Interviewer: The target is a pyridoxamine 5'-phosphate oxidase N-terminal domain-containing protein from Microbacteriaceae: MLTDDARSFLSEYHLATLSTVGRSGRVHAVPVGFTYEDGVVRVIGSRGTQKFVNAARSGRASICSVDGGRWISFEGTARVSDDADAVAHAVDLYAARYRQPRVNPDRVVLEIAVERTLGSAALRA

The starting nanobody, numbered sequentially along its chain, is: QWQLVESGGGLVQAGGSLRLSCTASGFTISTFIMGWYRQTAGNEREWVAVIVKWGYTNYADSVKGRFTISRDNAKNTVYLQMNSLKPEDTAVYYCAAYNFLGGKHTRYWGQGTPVTVSS

Backbone model:
């Protein structure tokens, strides 16, 4: 269960580092926008990019968002979906947090079912 | 039988204000993401503002600081307060409601309310 401060942080304009593991065990880390809803972290982007290839193969992903001394990290089971309804919902959440993304026919969504949450003291339950 | 009905549009001088209303029937807006879009002749519908179910709001850069979205769940109504209006704000304004339930994304649109800002 998230604190009110965590809900506020997750509504503010903060990017995150998405960490995934490649075929060789190599860690891949890139900046992403993300949204959180009811225990699910979502990241949208184009199919076939390394972060989505890694997450689909390994079934794992971690995301960490930092603003000064405030930070939150989510870790869990990852899946990548091209389902039109799932992508449309992720786009709506992204637009509500960041801005309306351009039309992208190759768009997929990475969904992380959150299993562990870490964070700075004010953002932890 | 869901419905979204916009009202409050009209003709206003540049620098003026209007408040648009959008009232829902057939569903309760409290569980929806609600938004405003606008469309000028010959152009695609443009996103303007959004309010999520927990109250957070966001705006297109072109209206940020001038427009405010809000909602009254008891009246099942969402509002768009438009201040410091410019001729480029002239458009038909549409209310939208978004839901994702049972793996299905649904978007509802209102009929639109025209706004004209004269210079």
């Amino acid at each position: 269960m998230l604190t009110d401060d965590a809900r506020s942080f997750l509504s503010e304009y903060h990017l995150a580092t998405l960490s995934t593991v490649g075929r060789s065990g190599r860690v891949h880390a890139v900046p992403v926008g993300f949204t959180y809803e009811d225990g699910v972290v979502r990241v949208i982007g184009s199919r076939g990019t390394q972060k989505f290839v890694n997450a689909a193969r390994s079934g794992r992903a971690s995301i960490c968002s930092v603003d000064g001394g405030r930070w939150i990290s989510f870790e869990g089971t990852a899946r990548v979906s091209d389902d039109a309804d799932a992508v449309a919902h992720a786009v709506d959440l992204y637009a509500a947090r960041y801005r309306q993304p351009r039309v992208n026919p190759d768009r997929v969504v990475l969904e992380i079912a959150v299993e562990r949450t870490l964070g700075s003291a004010a953002l932890r339950a | 039988q869901w419905q979204l009905v916009e009202s409050g549009g009209g003709l206003v001088q540049a620098g003026g204000s209007l408040r648009l209303s959008c009232t829902a029937s057939g569903f309760t807006i409290s569980t929806f993401i609600m938004g405003w879009y606008r469309q000028t002749a010959g152009n695609e519908r443009e996103w303007v503002a959004v309010i999520v179910k927990w109250g957070y709001t966001n705006y297109a850069d072109s209206v940020k600081g001038r427009f405010t979205i809000s909602r009254d769940n008891a009246k099942n109504t969402v509002y768009l307060q438009m201040n410091s209006l410019k001729p480029e704000d002239t458009a038909v304004y549409y209310c939208a409601a978004y839901n994702f339930l049972g793996g299905k994304h649904t978007r509802y649109w209102g009929q639109g309310t025209p706004v004209t800002v004269s210079s």

Designer: All the structures and binding outcomes here come from computed models of the complex, not from measurements.

Interviewer: Does the nanobody mutation G103R cost us anything in binding?

Designer: Yes, the predicted loss is large. Gly103, in the binder's CDR3 loop, only grazes the target's Asp83 and Asp85, and with arginine there is no reliable model of the complex. Those acids might seem to invite a positive charge, but the loop may need glycine's small size or backbone freedom. The starting design remains the parent.

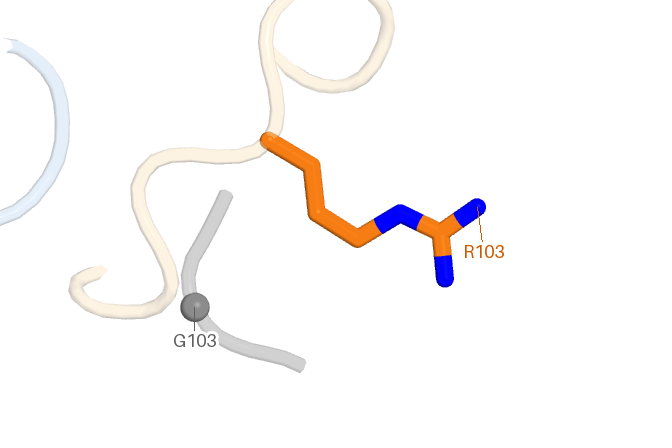
G103R laid onto the parent's pose, with the old side chain gray and the new one orange; target residues, blue in close-ups, are too distant to appear. Throughout, dashed lines are the polar contacts of just the one model drawn; the discussion ignores those that don't recur across predictions.

Interviewer: Good or bad for binding: H105D?

Designer: Very bad, by prediction. His105 in CDR3 rests against the target's Asp85, Ala88 and His89 and hydrogen-bonds to its Asp92. The aspartate variant cannot be placed with confidence, probably because it brings a negative charge to an already acidic helix face. His105 stays.

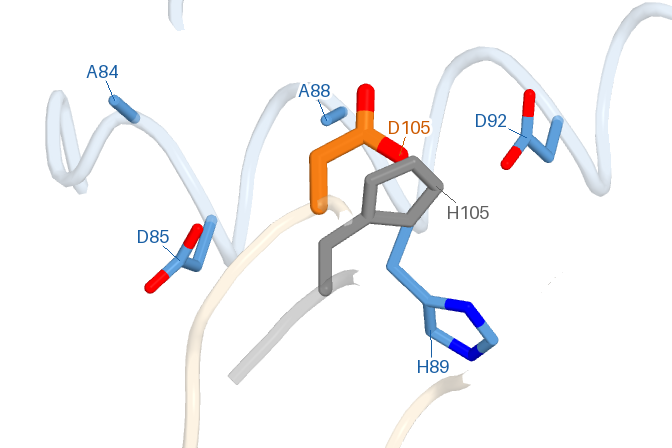
H105D laid onto the parent's pose, with target residues Asp85, Ala88, His89 and Asp92.

Interviewer: I'm worried F100S might wreck binding. Should I be?

Designer: Yes, binding is predicted to worsen sharply. Phe100 in CDR3 lies against the target's Asp85, Ala86 and His89, and serine leaves no convincing binding arrangement. A small polar side chain presumably cannot replace the ring's broad surface, so the mutation is dropped.

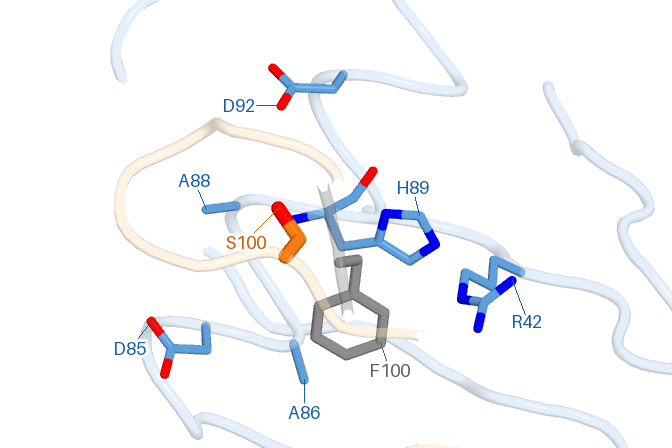
F100S, with target residues Arg42, Asp85, Ala86 and His89 among those shown.

Interviewer: Is there a price for F100Y at the same position?

Designer: No, it gains predicted binding and becomes the new parent. Tyrosine covers the target's Asp85, Ala86 and His89 just as phenylalanine does. It keeps the ring and adds a hydroxyl, which may suit these polar surroundings, though no new contact accounts for the gain.

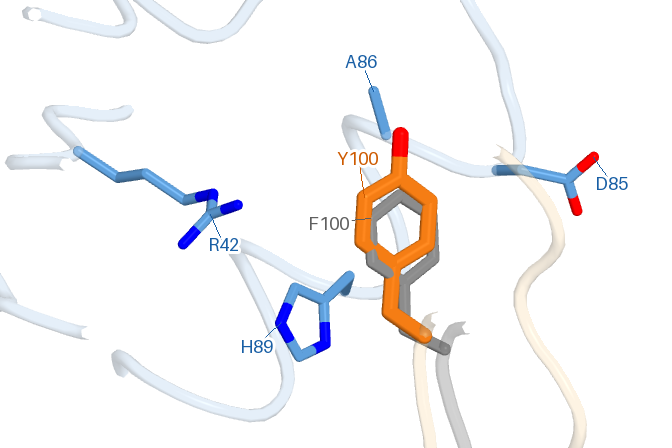
F100Y, with target residues Arg42, Asp85, Ala86 and His89.

Interviewer: Does Y98D help or hurt?

Designer: It hurts badly in the prediction. The binder's Tyr98, also in CDR3, leans on the target's Asp92, and with aspartate the nanobody finds no dependable pose. Repulsion between the two carboxylates is a likely reason. The parent is unchanged.

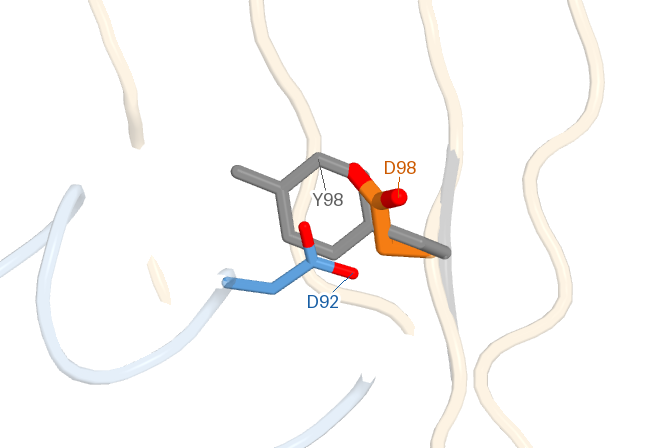
Y98D laid onto the parent's pose, with target residue Asp92.

Interviewer: Should I be concerned about Y56F?

Designer: No, it seems to leave modelled binding alone. Tyr56 in CDR2 sits against the target's Ser11 and hydrogen-bonds to its backbone. Phenylalanine keeps the packing but lacks the hydroxyl for that bond, which suggests the bond contributes little. With no clear gain, the mutation is not kept.

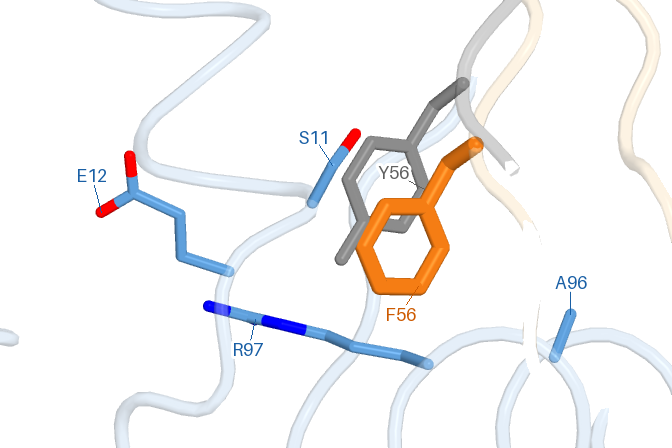
Y56F, with target residues Ser11, Glu12, Ala96 and Arg97.

Interviewer: Do we give up any binding with N58V?

Designer: Yes, predicted binding falls. Asn58 in CDR2 hydrogen-bonds to the backbone of the target's Ala96 and Arg97, at the end of a helix. Valine touches both residues, but its side chain cannot form hydrogen bonds. A new contact between the binder's Trp54 and the target's Arg7 apparently fails to compensate, and Asn58 stays.

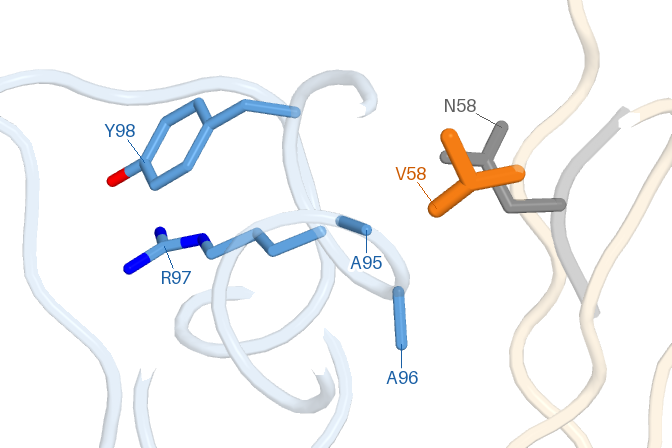
N58V, with target residues Ala95, Ala96, Arg97 and Tyr98.

Interviewer: Is Y100L good or bad for binding?

Designer: Bad, with a large computed loss. The binder's Tyr100 covers the target's Asp85, Ala86 and His89, whereas the leucine variant has no trustworthy placement. Taken with serine, this suggests the site wants a flat aromatic ring, and that hydrophobicity alone is insufficient. The parent keeps tyrosine.

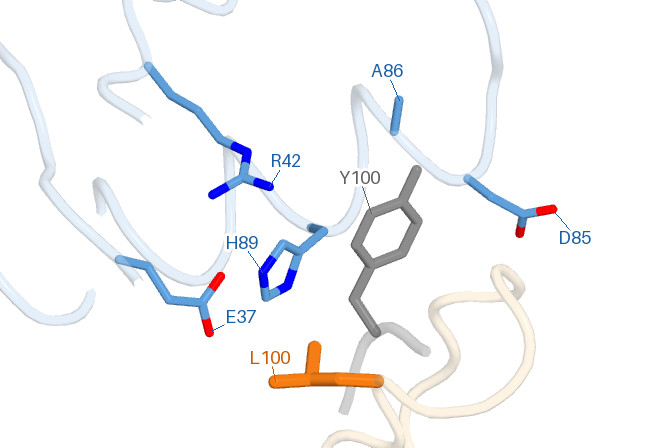
Y100L laid onto the parent's pose, with target residues Glu37, Arg42, Asp85, Ala86 and His89.

Interviewer: Is there reason to fear for binding with Y56A?

Designer: No, it is predicted to enhance binding greatly. The binder's Tyr56 packs and hydrogen-bonds at the target's Ser11, while alanine hardly reaches it. Meanwhile, the binder's Trp54 gains a contact with the target's Glu37. Since phenylalanine makes little difference here, either ring may keep CDR2 from settling against the target. The parent is now Y56A/F100Y.

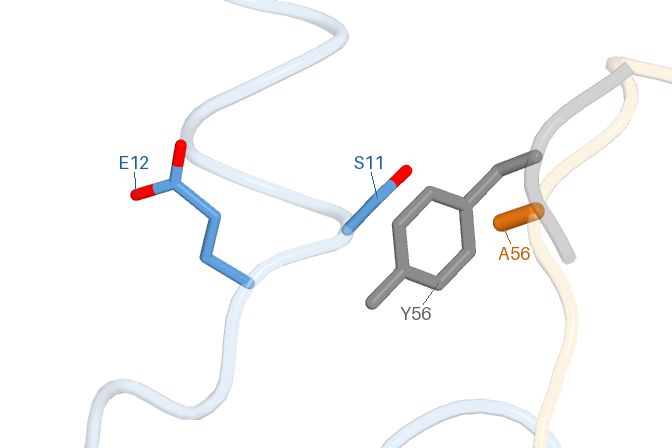
Y56A, with target residues Ser11 and Glu12.

Interviewer: Does Y98M cost us anything?

Designer: No, modelled binding improves. The binder's Tyr98 presses against the target's Asp92, while methionine only brushes it, so the contacts alone don't explain the gain. A flexible, neutral side chain may fit more easily than the ring while avoiding aspartate's repulsion. The parent becomes Y56A/Y98M/F100Y.

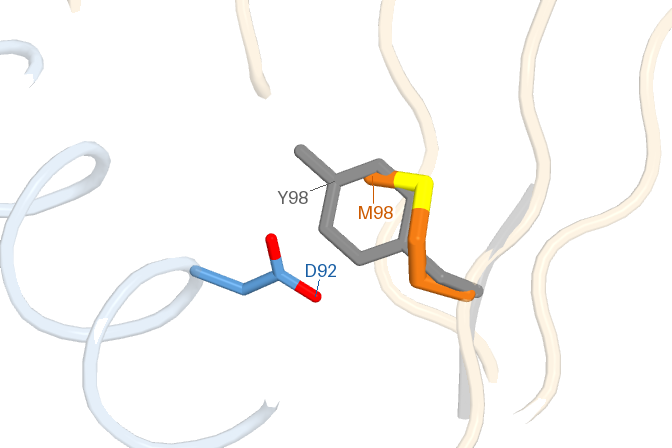
Y98M, with target residue Asp92.

Interviewer: Good or bad: K53N?

Designer: Neither, as predicted binding is about the same. Lys53 in CDR2 forms salt bridges with the target's Glu37 and Asp38, while asparagine has no consistent partner. The binder's Ile33 also loses contact with the target's Leu93. Salt bridges can add little when water competes for the charges, which may be the case here. The parent retains Lys53.

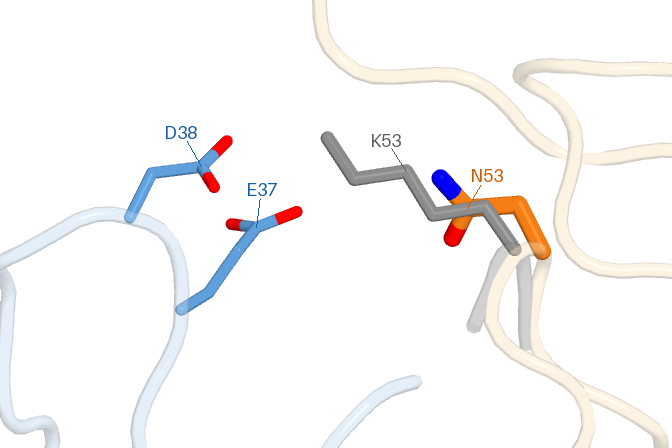
K53N, with target residues Glu37 and Asp38.

Interviewer: I'm uneasy about N58P. Should I be?

Designer: Yes, binding is expected to weaken. In this parent, the binder's Asn58 hydrogen-bonds to the backbone of the target's Ala95 and Tyr98 and touches its Ala96. Proline lies against the target's Ala96, Arg97 and Tyr98 without those bonds. The pose shifts, and the binder loses both the Lys53 salt bridges and Trp54's contact with target Glu37. As with valine, missing hydrogen bonds probably matter, and proline's rigidity may add to the disturbance. It is not kept.

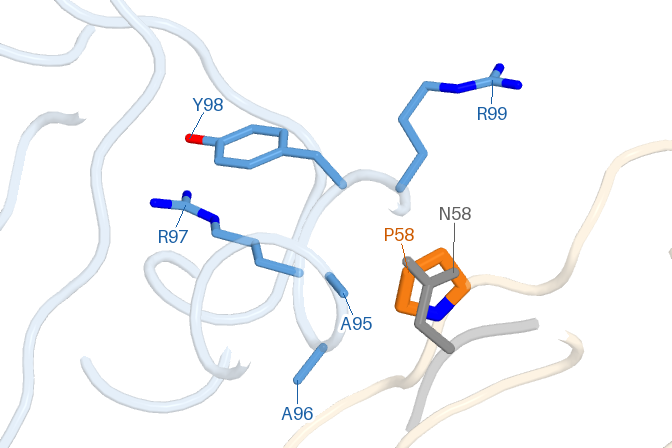
N58P, with target residues Ala95, Ala96, Arg97, Tyr98 and Arg99.

Interviewer: Does T57V take anything away from binding?

Designer: No, computed binding holds roughly level. Threonine and valine are similar in shape, and at this CDR2 position each only skims the target's Ala96. The hydroxyl seems to matter little to the interface, and the parent stays as it is.

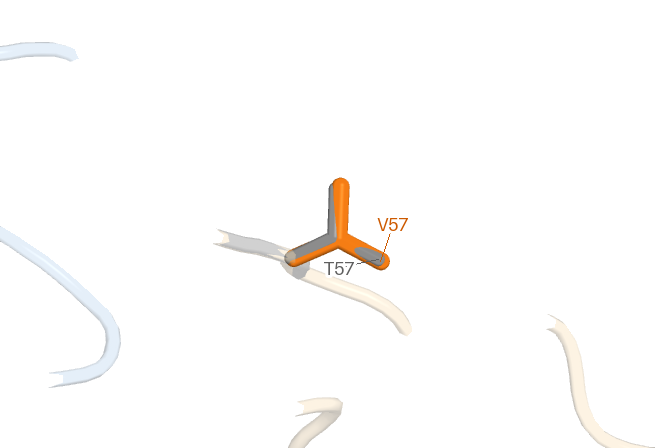
T57V, with no target residue near enough to be drawn.

Interviewer: Is binding better or worse with Y100D?

Designer: Far worse, according to the prediction. The binder's Tyr100 spans the target's Asp85, Ala86 and His89, but aspartate reaches only His89. Losing the ring and placing an acid near target Asp85 probably both hurt. The binder's Trp54 gains a hydrogen bond to the target's Ser11 without rescuing the variant, so Tyr100 stays.

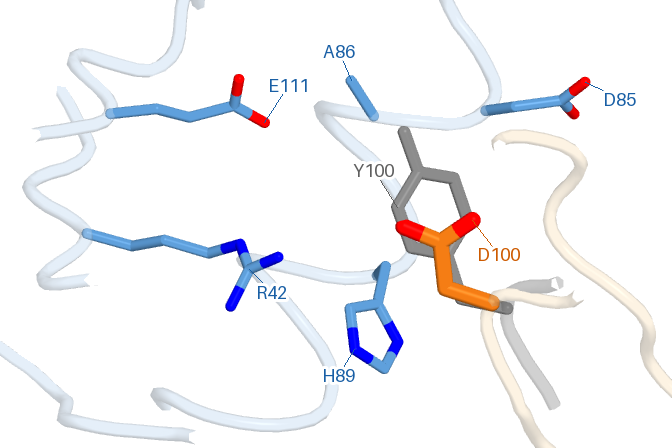
Y100D, with target residues Arg42, Asp85, Ala86, His89 and Glu111.

Interviewer: Should H105F worry me?

Designer: Yes, predicted binding declines. Like the binder's His105, phenylalanine contacts the target's Asp85, Ala88 and His89 and hydrogen-bonds to Asp85 through its own backbone. However, the hydrogen bond to target Asp92 gives way to simple packing, and the binder's Lys53 picks up packing against target Glu37. The ring seems to do part of histidine's job, with the polar bond needed for the rest. His105 is retained.

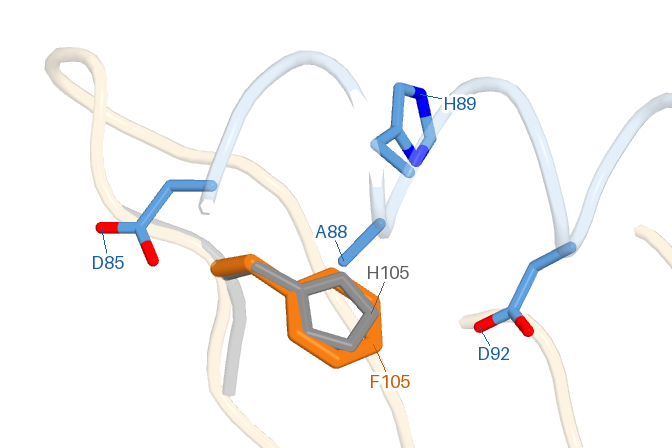
H105F, with target residues Asp85, Ala88, His89 and Asp92.

Interviewer: Does R107N carry a cost in binding?

Designer: Yes, a heavy one in the prediction. Arg107 in CDR3 forms a salt bridge with the target's Asp92, and the asparagine variant yields no credible complex. Being shorter and neutral, asparagine probably supplies neither the reach nor the charge required. Arg107 stays.

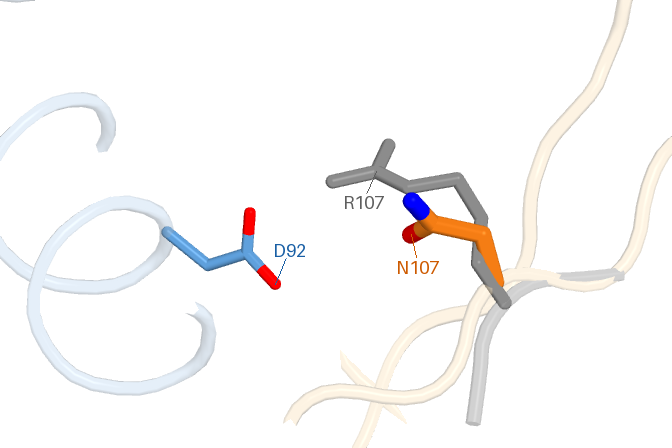
R107N laid onto the parent's pose, with target residue Asp92.

Interviewer: Which design comes out best overall?

Designer: Y56A/Y98M/F100Y, which is predicted to bind far better than the start and has a confidently modelled interface. Its sequence is: QWQLVESGGGLVQAGGSLRLSCTASGFTISTFIMGWYRQTAGNEREWVAVIVKWGATNYADSVKGRFTISRDNAKNTVYLQMNSLKPEDTAVYYCAAMNYLGGKHTRYWGQGTPVTVSS

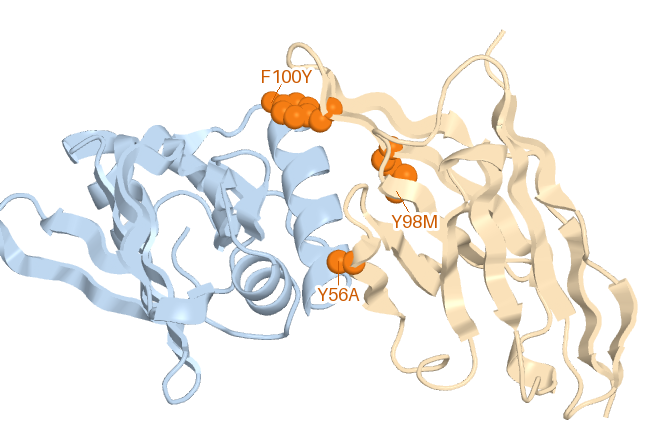
The whole final complex, with the target pale blue, the binder pale orange and the side chains that differ from the start as orange spheres.

Interviewer: What does this target want from a binder?

Designer: The predictions favor a CDR3 that complements the target's acidic helix face from Asp85 to Asp92. On the binder, that means an aromatic ring at 100, with tyrosine ahead of phenylalanine, a histidine at 105 that both packs and hydrogen-bonds, and an arginine at 107 to pair with target Asp92. Glycine is preferred to arginine at 103, and methionine is the best of the residues tried at 98.

In CDR2, they favor asparagine at 58 to hydrogen-bond with the target's backbone, and a small alanine at 56 in place of a ring. The binder's Ile33, Val50 and Trp54 add packing against the target's Leu93, Ala96 and Glu37 respectively, though no trial mutates them. Binder positions 53 and 57 each tolerate the substitution tried, so a salt bridge at 53 appears much less important than the one at 107.

The changes to avoid in the binder, by these predictions, are aspartate at 98, 100 or 105, loss of the ring at 100 or the charge at 107, and side chains that cannot hydrogen-bond at 58 or 105.